User: How can an antibody meet a surface where charged side chains, which are costly to pull out of water, lie beside greasy helical patches? The target is HPr, the phosphocarrier protein of the phosphotransferase system, from Spirochaetaceae.

Target: MREKTITLTNPKGIHARPSAMILKTAENYQSSIQLIKEGEVADAGDIMAILSLGAMHGDEITIRADGPDEDAAIEHLLEVFARRFDDD

Starting Fv: VH: QVQLVQSGAEVKKPGSSVKVSCKASGGSISDLGVSWVRQAPGQGLEWMGGISPLLGSTNYAQKFQGRVTITADESTSTAYMELSSLRSEDTAVYYCARDDFGIFGNRIIFGYDLDIWGQGTTVTVSS VL: QSALTQPASVSASPGQSITISCTGTSSDIGYGNFVSWYQQHPGKAPKLLIFDVNNRASGVSHRFSGSKSGNTASLTISGLQAEDEADYYCASVNSDARNVFGTGTKVTVL

Co-folded model of the target and the binder:
């Protein structure tokens, strides 16, 4: 299992498009992937759970991956967050 | 950058139907919601409905329930809005917009976060 | 379901501030925090300014701000500029999860 905590930098936070990008990124991996905000846990395979986090600019999000490809999954998701979901 | 390009202007007779297309370029509609908004000449904006192809979900404004059908074709990155039983008061510019939809409880919220708009399609209904 | 009520027009001189009201009911504006604001120049598609009551859309000037109290939302434009002359629409999601637009406000820069 691997975890990484980041702070959201995209202005909108996690709305429909960022949630879809997280979901599609997570679908590439066999590992179990979760997003955690203030103790609330969302499975990255469940877009309604991701949206329900209500994550906004400046919130801390922990990305947890557990499985055979957990390192690749974490690195890919960190890149998606760092690019602010291509929200240019 | 994502752009939404709509089909061209249409002139229709009362009682007929119109189907307006909205093609996404520079991206895919499978990651997004699409809402349809119309504007009659000299009038305000009016939300007609929205679709999320990702969630397989559609919702319509009560006023248009039964007359509007909103669909999406992911293979062509195109959304459609079909309005039937046309009347003269349906004369308007019809916009599609990318819908960065949200949720409240267990319900999808369309129409409040429309961040990219098509150019509009003028539909004229006259006898 | 009725459109949200906005003043028909507001005018002010360059550099002044204006506030546009958007009044609904406990079933829409008062129901949740799904208030948005759009700017529309003549002959053009609307542009999103504000979502979730007070959050600016990407690339929108800090001169635009939003707020809400009870059943009324407000858009404030500070430091009014000539290019702010446009129509402005509020929108809210009602308790039936359906969008409702406001009646629209024409802003004139004197």
């Amino acid at each position: 299992m691997r975890e990484k905590t980041i702070t959201l930098t995209n202005p909108k936070g996690i709305h429909a498009r960022p949630s879809a990008m997280i979901l599609k990124t997570a679908e590439n991996y066999q590992s179990s992937i979760q997003l955690i905000k203030e103790g609330e846990v969302a499975d990255a395979g469940d877009i309604m759970a991701i949206l329900s986090l209500g994550a906004m600019h400046g919130d801390e999000i922990t990305i947890r991956a557990d499985g055979p490809d957990e390192d690749a999954a974490i690195e890919h998701l960190l890149e998606v967050f760092a690019r602010r979901f291509d929200d240019d | 950058q994502v752009q939404l390009v709509q089909s061209g202007a249409e002139v229709k007779k009362p009682g007929s139907s119109v189907k307006v297309s909205c093609k996404a370029s520079g991206g895919s509609i499978s990651d997004l919601g699409v809402s349809w908004v119309r504007q009659a000449p000299g009038q305000g904006l009016e939300w007609m409905g929205g679709i999320s192809p990702l969630l397989g979900s559609t919702n319509y404004a009560q006023k248009f329930q039964g007359r509007v059908t909103i669909t999406a074709d992911e293979s062509t990155s195109t959304a459609y809005m079909e309005l039937s039983s046309l009347r003269s008061e349906d004369t308007a510019v019809y916009y599609c917009a990318r819908d960065d939809f949200g949720i409240f409880g267990n319900r999808i919220i369309f129409g409040y976060d429309l961040d990219i708009w098509g150019q509009g399609t003028t539909v004229t209904v006259s006898s | 379901q009725s459109a949200l009520t906005q003043p028909a027009s507001v005018s002010a001189s360059p550099g002044q501030s204006i506030t546009i009201s958007c009044t609904g009911t406990s079933s829409d504006i008062g129901y949740g925090n799904f208030v948005s604001w759009y700017q529309q120049h003549p002959g053009k598609a609307p542009k999103l300014l504000i979502f979730d009551v007070n959050n600016r859309a990407s690339g929108v000037s800090h001169r635009f701000s939003g707020s809400k109290s009870g059943n009324t939302a407000s858009l404030t434009i500070s430091g009014l500029q000539a290019e702010d002359e446009a129509d402005y629409y509020c929108a809210s999601v009602n308790s039936d999860a359906r969008n409702v637009f406001g009646t629209g406000t024409k802003v004139t820069v004197l």

Model: It has to offer polar partners in some places and nonpolar shapes in others. All structures and binding outcomes here are computed, and none is measured. H: and L: mark the antibody's heavy and light chains, each numbered sequentially.

User: Does H:Asp100Gln, in CDR-H3, bring stronger predicted binding than the starting design?

Model: No, predicted binding weakens. The mutation removes a negative charge, but neither design settles into a reliable pose, so contacts cannot explain the loss.

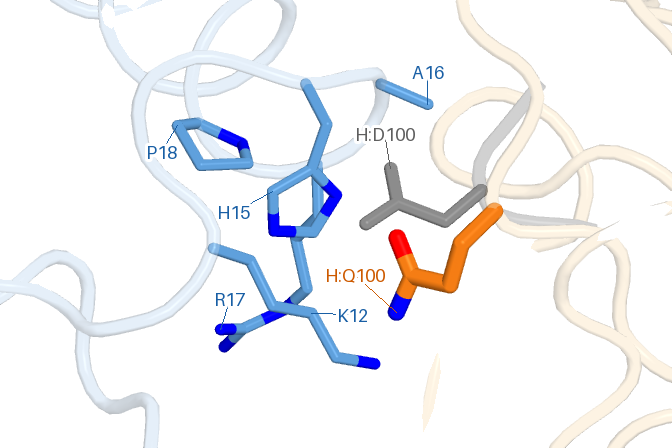
H:Asp100Gln near target Lys12, His15, Ala16 and Arg17, with the old side chain gray, the new one orange and target residues blue. Dashes in these pictures mark polar contacts in a single prediction; some don't hold up in repeat predictions, and the text doesn't count them.

User: True or false: H:Leu54Ile, in CDR-H2, is predicted to bind less tightly than the running best.

Model: False; predicted binding is roughly equal. This step only moves a branch within a hydrophobic side chain, and the pose remains uncertain.

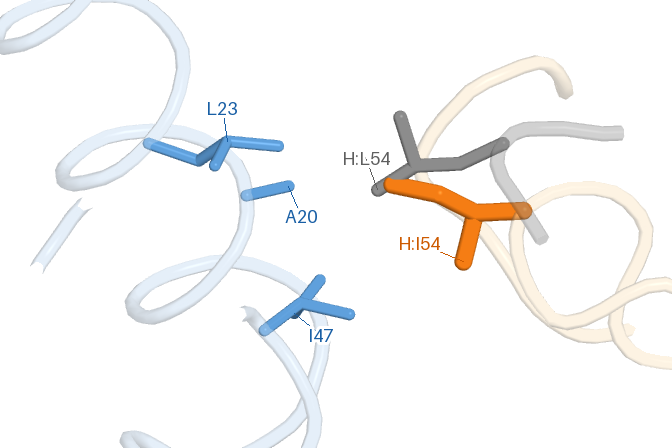
H:Leu54Ile with target Ala20, Leu23 and Ile47.

User: If CDR-H3 carried H:Asp113Leu, would predicted binding get stronger?

Model: No, it would stay about the same. Trading charge for grease is a big chemical change, but neither version docks convincingly enough to interpret.

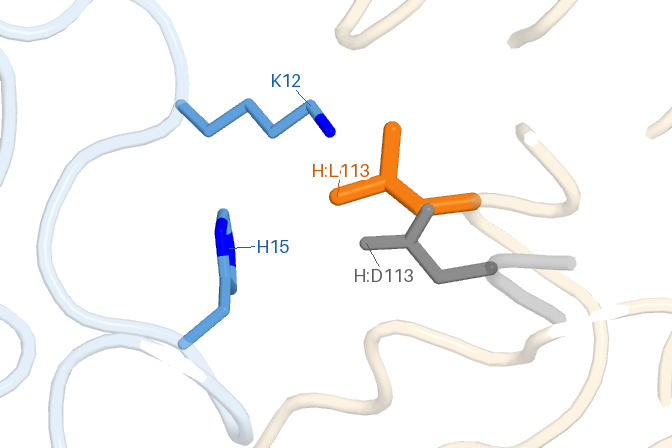
H:Asp113Leu with target Lys12 and His15.

User: Is H:Phe104Leu, in the same loop, predicted to bind worse than the running best?

Model: No, it comes out equivalent. The aromatic ring goes without evident cost, and there are still no trustworthy contacts.

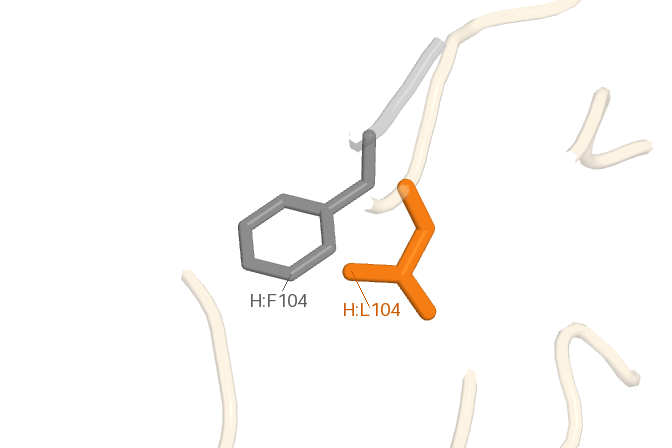
H:Phe104Leu, with the old binder laid onto the new pose and no target residue near enough to draw.

User: Is the predicted effect of H:Asp100Trp on affinity enhancing, neutral or detrimental?

Model: Detrimental. The pose stays unresolved, but bulky tryptophan and polar glutamine both fall short, suggesting that aspartate's charge or compactness matters.

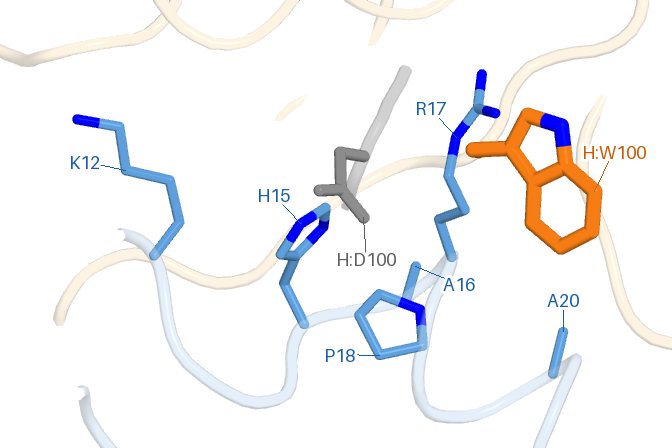
H:Asp100Trp with target Lys12, His15, Ala16 and Arg17.

User: Does H:Leu55Phe, in CDR-H2, strengthen predicted binding?

Model: No, it weakens it. The rigid ring may fit less easily than leucine, though no dependable pose supports that inference.

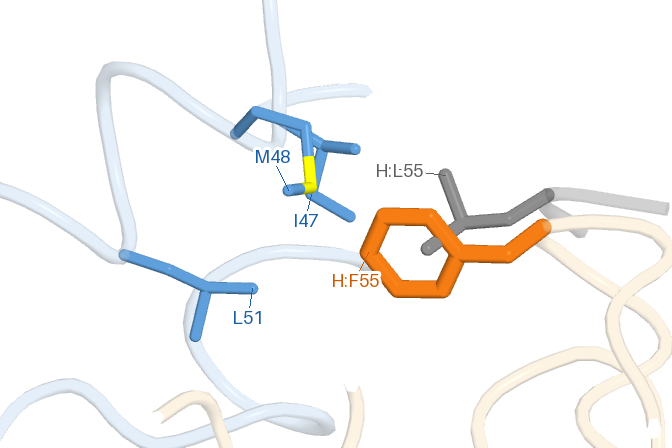
H:Leu55Phe with target Ile47, Met48 and Leu51.

User: True or false: H:Gly102Val, in CDR-H3, is predicted to bind less tightly.

Model: False; it is predicted to bind more tightly and becomes the running best. A credible pose emerges, with the valine resting against target His15. Valine adds nonpolar surface and restricts a backbone that glycine leaves flexible, and either could help.

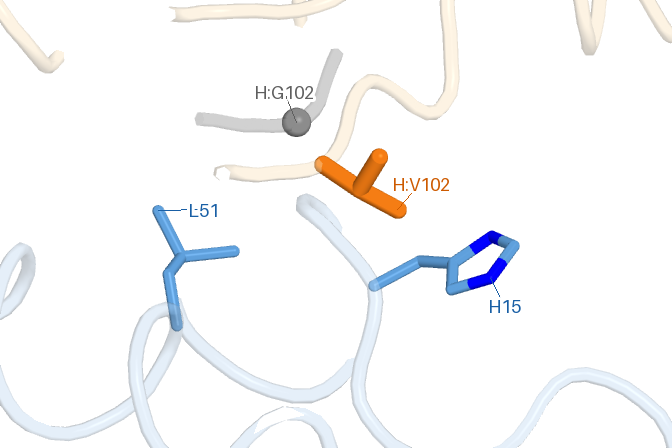
H:Gly102Val with target His15 and Leu51.

User: If CDR-H1 carried H:Asp31Leu, would predicted binding get stronger?

Model: No, it would stay about the same. The aspartate lies against target Ala20 and forms a salt bridge with target Lys24, while leucine makes no lasting contact. Perhaps that ion pair barely repays the cost of shedding water.

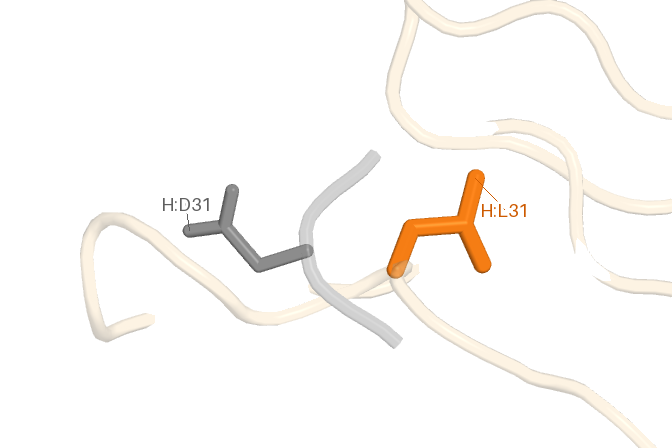
H:Asp31Leu, with the old binder laid onto the new pose and no target residue within drawing range.

User: Is L:Asp52Trp, in CDR-L2, predicted to bind worse than the running best?

Model: Yes, it comes out worse. The aspartate only grazes target His15, yet with tryptophan the pose becomes uncertain. The large ring may crowd this edge, or the negative charge may be missed.

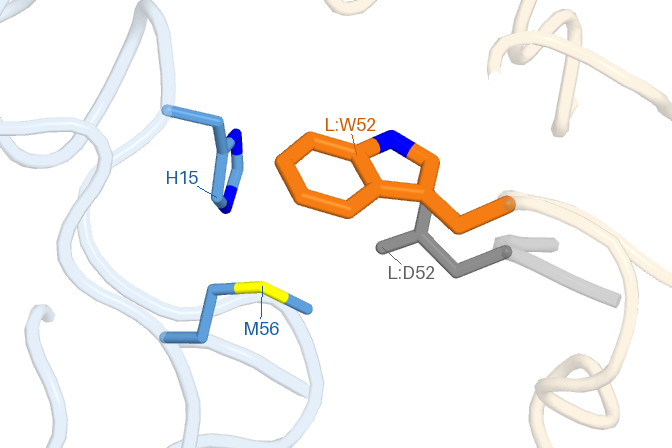
L:Asp52Trp with target His15 and Met56.

User: How would you classify the predicted effect of H:Phe101Ile, in CDR-H3?

Model: Detrimental. Phenylalanine sits against target Ala16, and their backbones share a hydrogen bond. With isoleucine there is no reliable pose, suggesting that hydrophobicity alone cannot replace the flat ring.

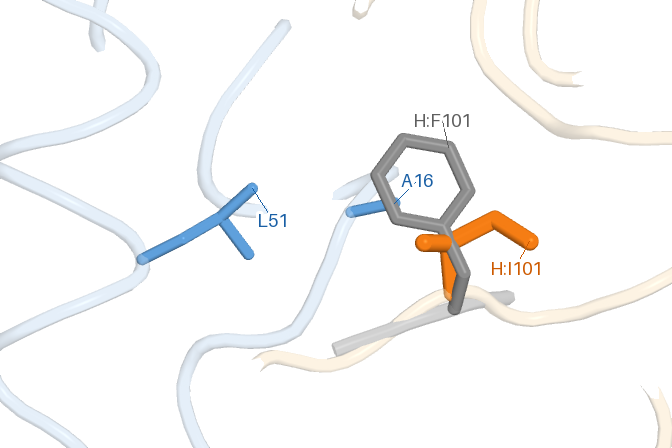
H:Phe101Ile with target Ala16 and Leu51.

User: Does H:Arg98Val, at the base of CDR-H3, bring stronger predicted binding?

Model: No, predicted binding weakens. The arginine is close to target Arg17, so removing it might be expected to relieve repulsion, yet the pose loses definition. The contacts do not explain this; the arginine may support the loop's shape.

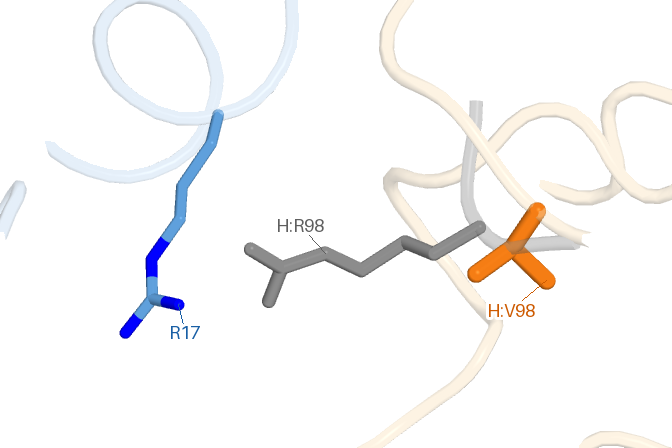
H:Arg98Val with target Arg17.

User: True or false: H:Phe101Tyr is predicted to bind less tightly.

Model: False; predicted binding is roughly equal. Tyrosine preserves both the packing and the backbone hydrogen bond with target Ala16. The ring appears to be what counts, and the hydroxyl earns nothing, so phenylalanine stays.

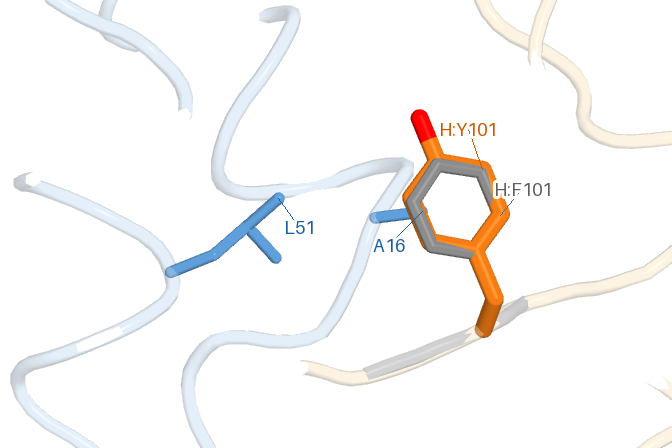
H:Phe101Tyr with target Ala16 and Leu51.

User: If CDR-H1 carried H:Leu32Ala, would predicted binding get stronger?

Model: Yes, much stronger, and this becomes the running best. Both leucine and alanine touch target Arg17, and the gains appear nearby. The H:Ser30 backbone now hydrogen-bonds to target Lys24, and H:Leu54 meets target Leu23. The smaller side chain probably lets the neighboring loops settle closer.

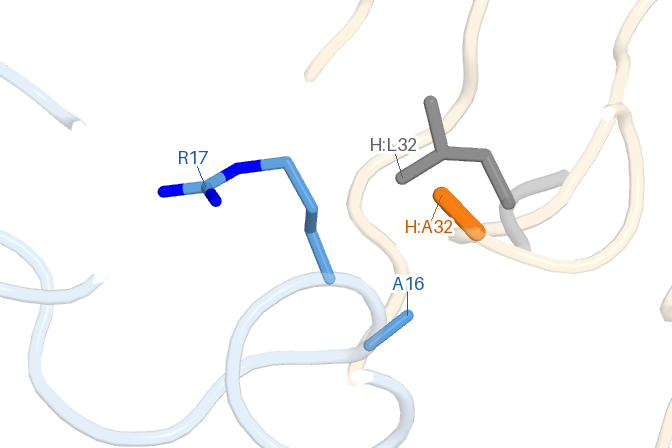
H:Leu32Ala with target Ala16 and Arg17.

User: Is H:Asp100Ser predicted to bind worse than the running best?

Model: Yes, far worse. The aspartate forms a salt bridge with target Lys12, nestles against target His15 with a backbone hydrogen bond to it, and accepts hydrogen bonds from the target backbone at Ala16 and Arg17. Serine leaves no dependable pose. Since glutamine and tryptophan also lose ground, the likely requirement is a short carboxylate, well suited to backbone NH groups at the start of a helix.

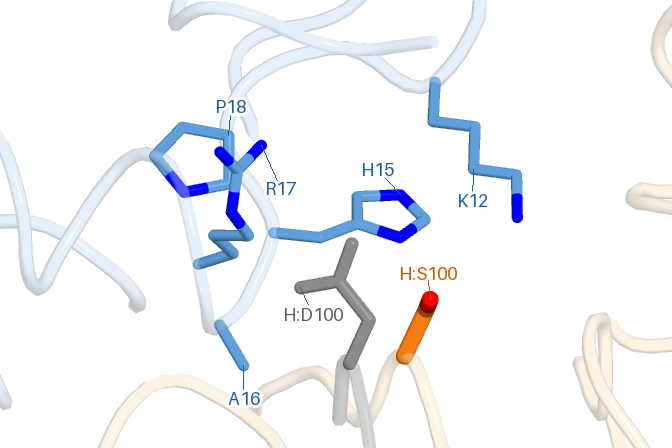
H:Asp100Ser with target Lys12, His15, Ala16 and Arg17.

User: Is H:Phe101Asn predicted to be enhancing, neutral or detrimental?

Model: Strongly detrimental. Asparagine keeps the backbone hydrogen bond to target Ala16 but loses the ring's packing against it and target Leu51. Other contacts shift too: H:Ser30 releases target Lys24, H:Leu54 trades target Leu23 for Ala16, and H:Asp31 gains contact with target Ala20 and a backbone hydrogen bond with target Arg17. Alongside isoleucine and tyrosine, this suggests that an aromatic ring holds the interface in register.

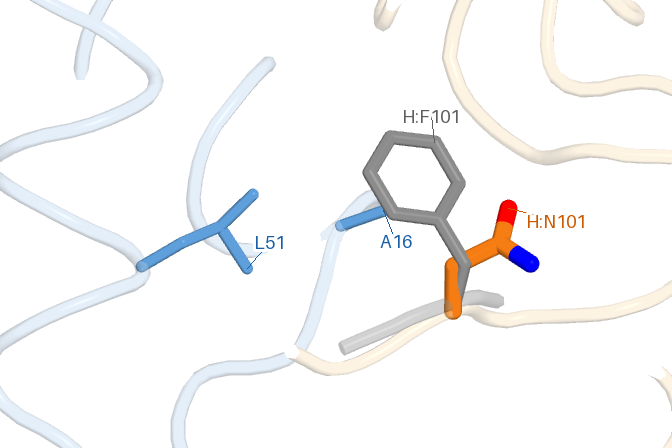
H:Phe101Asn with target Ala16 and Leu51.

User: Does L:Phe51Met, in the framework, bring stronger predicted binding?

Model: Yes, predicted binding strengthens, and the mutation is carried forward. Both residues lean on target Lys12, so the contacts do not reveal why. Flexible methionine may follow the lysine's hydrocarbon stem better than a rigid ring does.

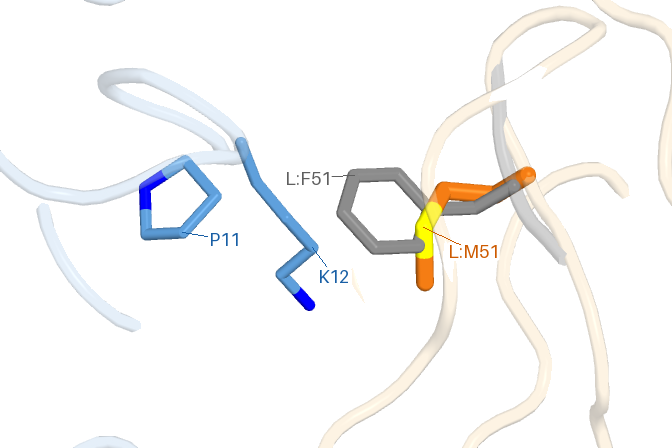
L:Phe51Met with target Pro11 and Lys12.

User: True or false: H:Asp99Asn, in CDR-H3, is predicted to bind less tightly.

Model: True, much less tightly in the model. The aspartate merely brushes target Ala16, yet its neutral counterpart leaves the pose uncertain. So light a contact cannot account for that; the charge may organize the loop or complement the basic target surface.

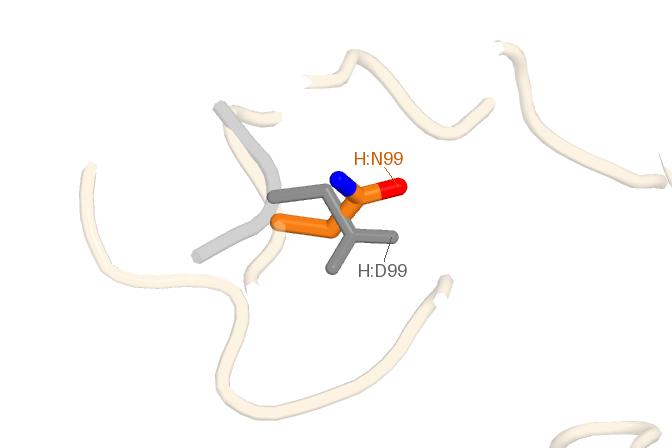
H:Asp99Asn, with the variant laid onto the earlier design's pose and no target residue close enough to draw.

User: If the binder carried H:Asp113Asn, would predicted binding get stronger?

Model: No, it would weaken instead. Asparagine retains the hydrogen bond to target His15 but gives up the salt bridge with target Lys12, so the charge seems useful in this pose. Leucine removes it without penalty in the starting design, possibly because that design has no settled interface to disrupt.

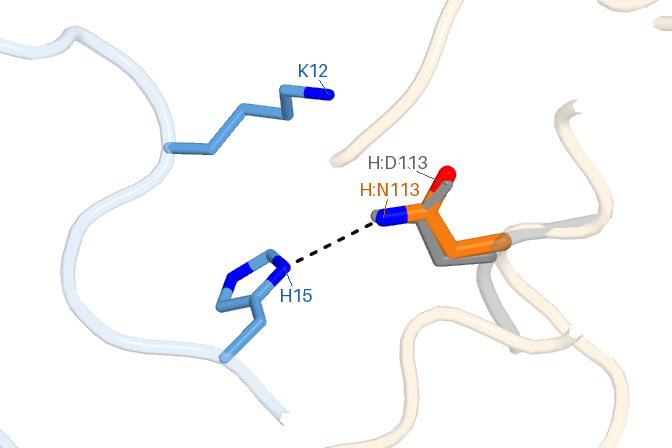
H:Asp113Asn with target Lys12 and His15.

User: Which design is best overall?

Model: The one carrying H:Leu32Ala + H:Gly102Val + L:Phe51Met. It is predicted to bind far better than the start, although confidence in its interface is only moderate.

Final Fv: VH: QVQLVQSGAEVKKPGSSVKVSCKASGGSISDAGVSWVRQAPGQGLEWMGGISPLLGSTNYAQKFQGRVTITADESTSTAYMELSSLRSEDTAVYYCARDDFVIFGNRIIFGYDLDIWGQGTTVTVSS VL: QSALTQPASVSASPGQSITISCTGTSSDIGYGNFVSWYQQHPGKAPKLLIMDVNNRASGVSHRFSGSKSGNTASLTISGLQAEDEADYYCASVNSDARNVFGTGTKVTVL

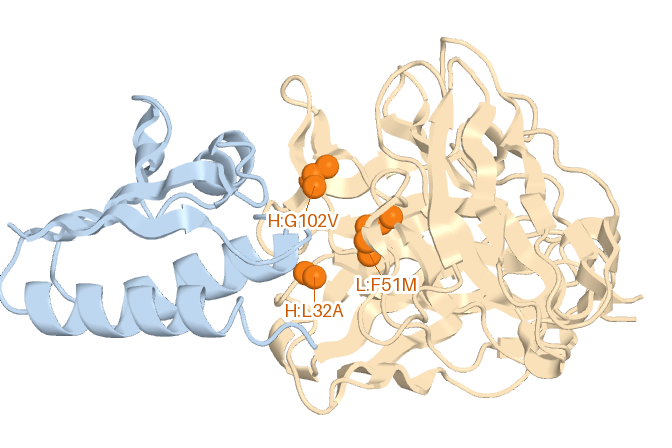
The whole final complex, with the target pale blue, the binder pale orange and side chains that differ from the start as orange spheres.

User: What does this target want from a binder?

Model: The predictions favor short acids around target Lys12 and His15. H:Asp100 is central, also engaging the target backbone at Ala16 and Arg17, with H:Asp113 in support. They favor an aromatic ring at H:101 against target Ala16 and Leu51, valine over glycine at H:102 beside target His15, a small residue at H:32 beside target Arg17, and methionine over phenylalanine at L:51.

In the final model, H:Leu54, H:Leu55 and H:Ile103 together cover the target's hydrophobic patch of Ala20, Leu23, Ile47, Met48 and Leu51. H:Ser30 and H:Asp31 meet target Lys24, though that salt bridge looks dispensable in the earlier design where it is tested.

The predictions argue against neutralizing H:Asp99 or H:Asp100, removing the ring at H:101, or swapping H:Arg98 for valine despite its like-charged neighbor. They also disfavor tryptophan at L:52 and, on evidence that lacks a reliable pose, phenylalanine at H:55.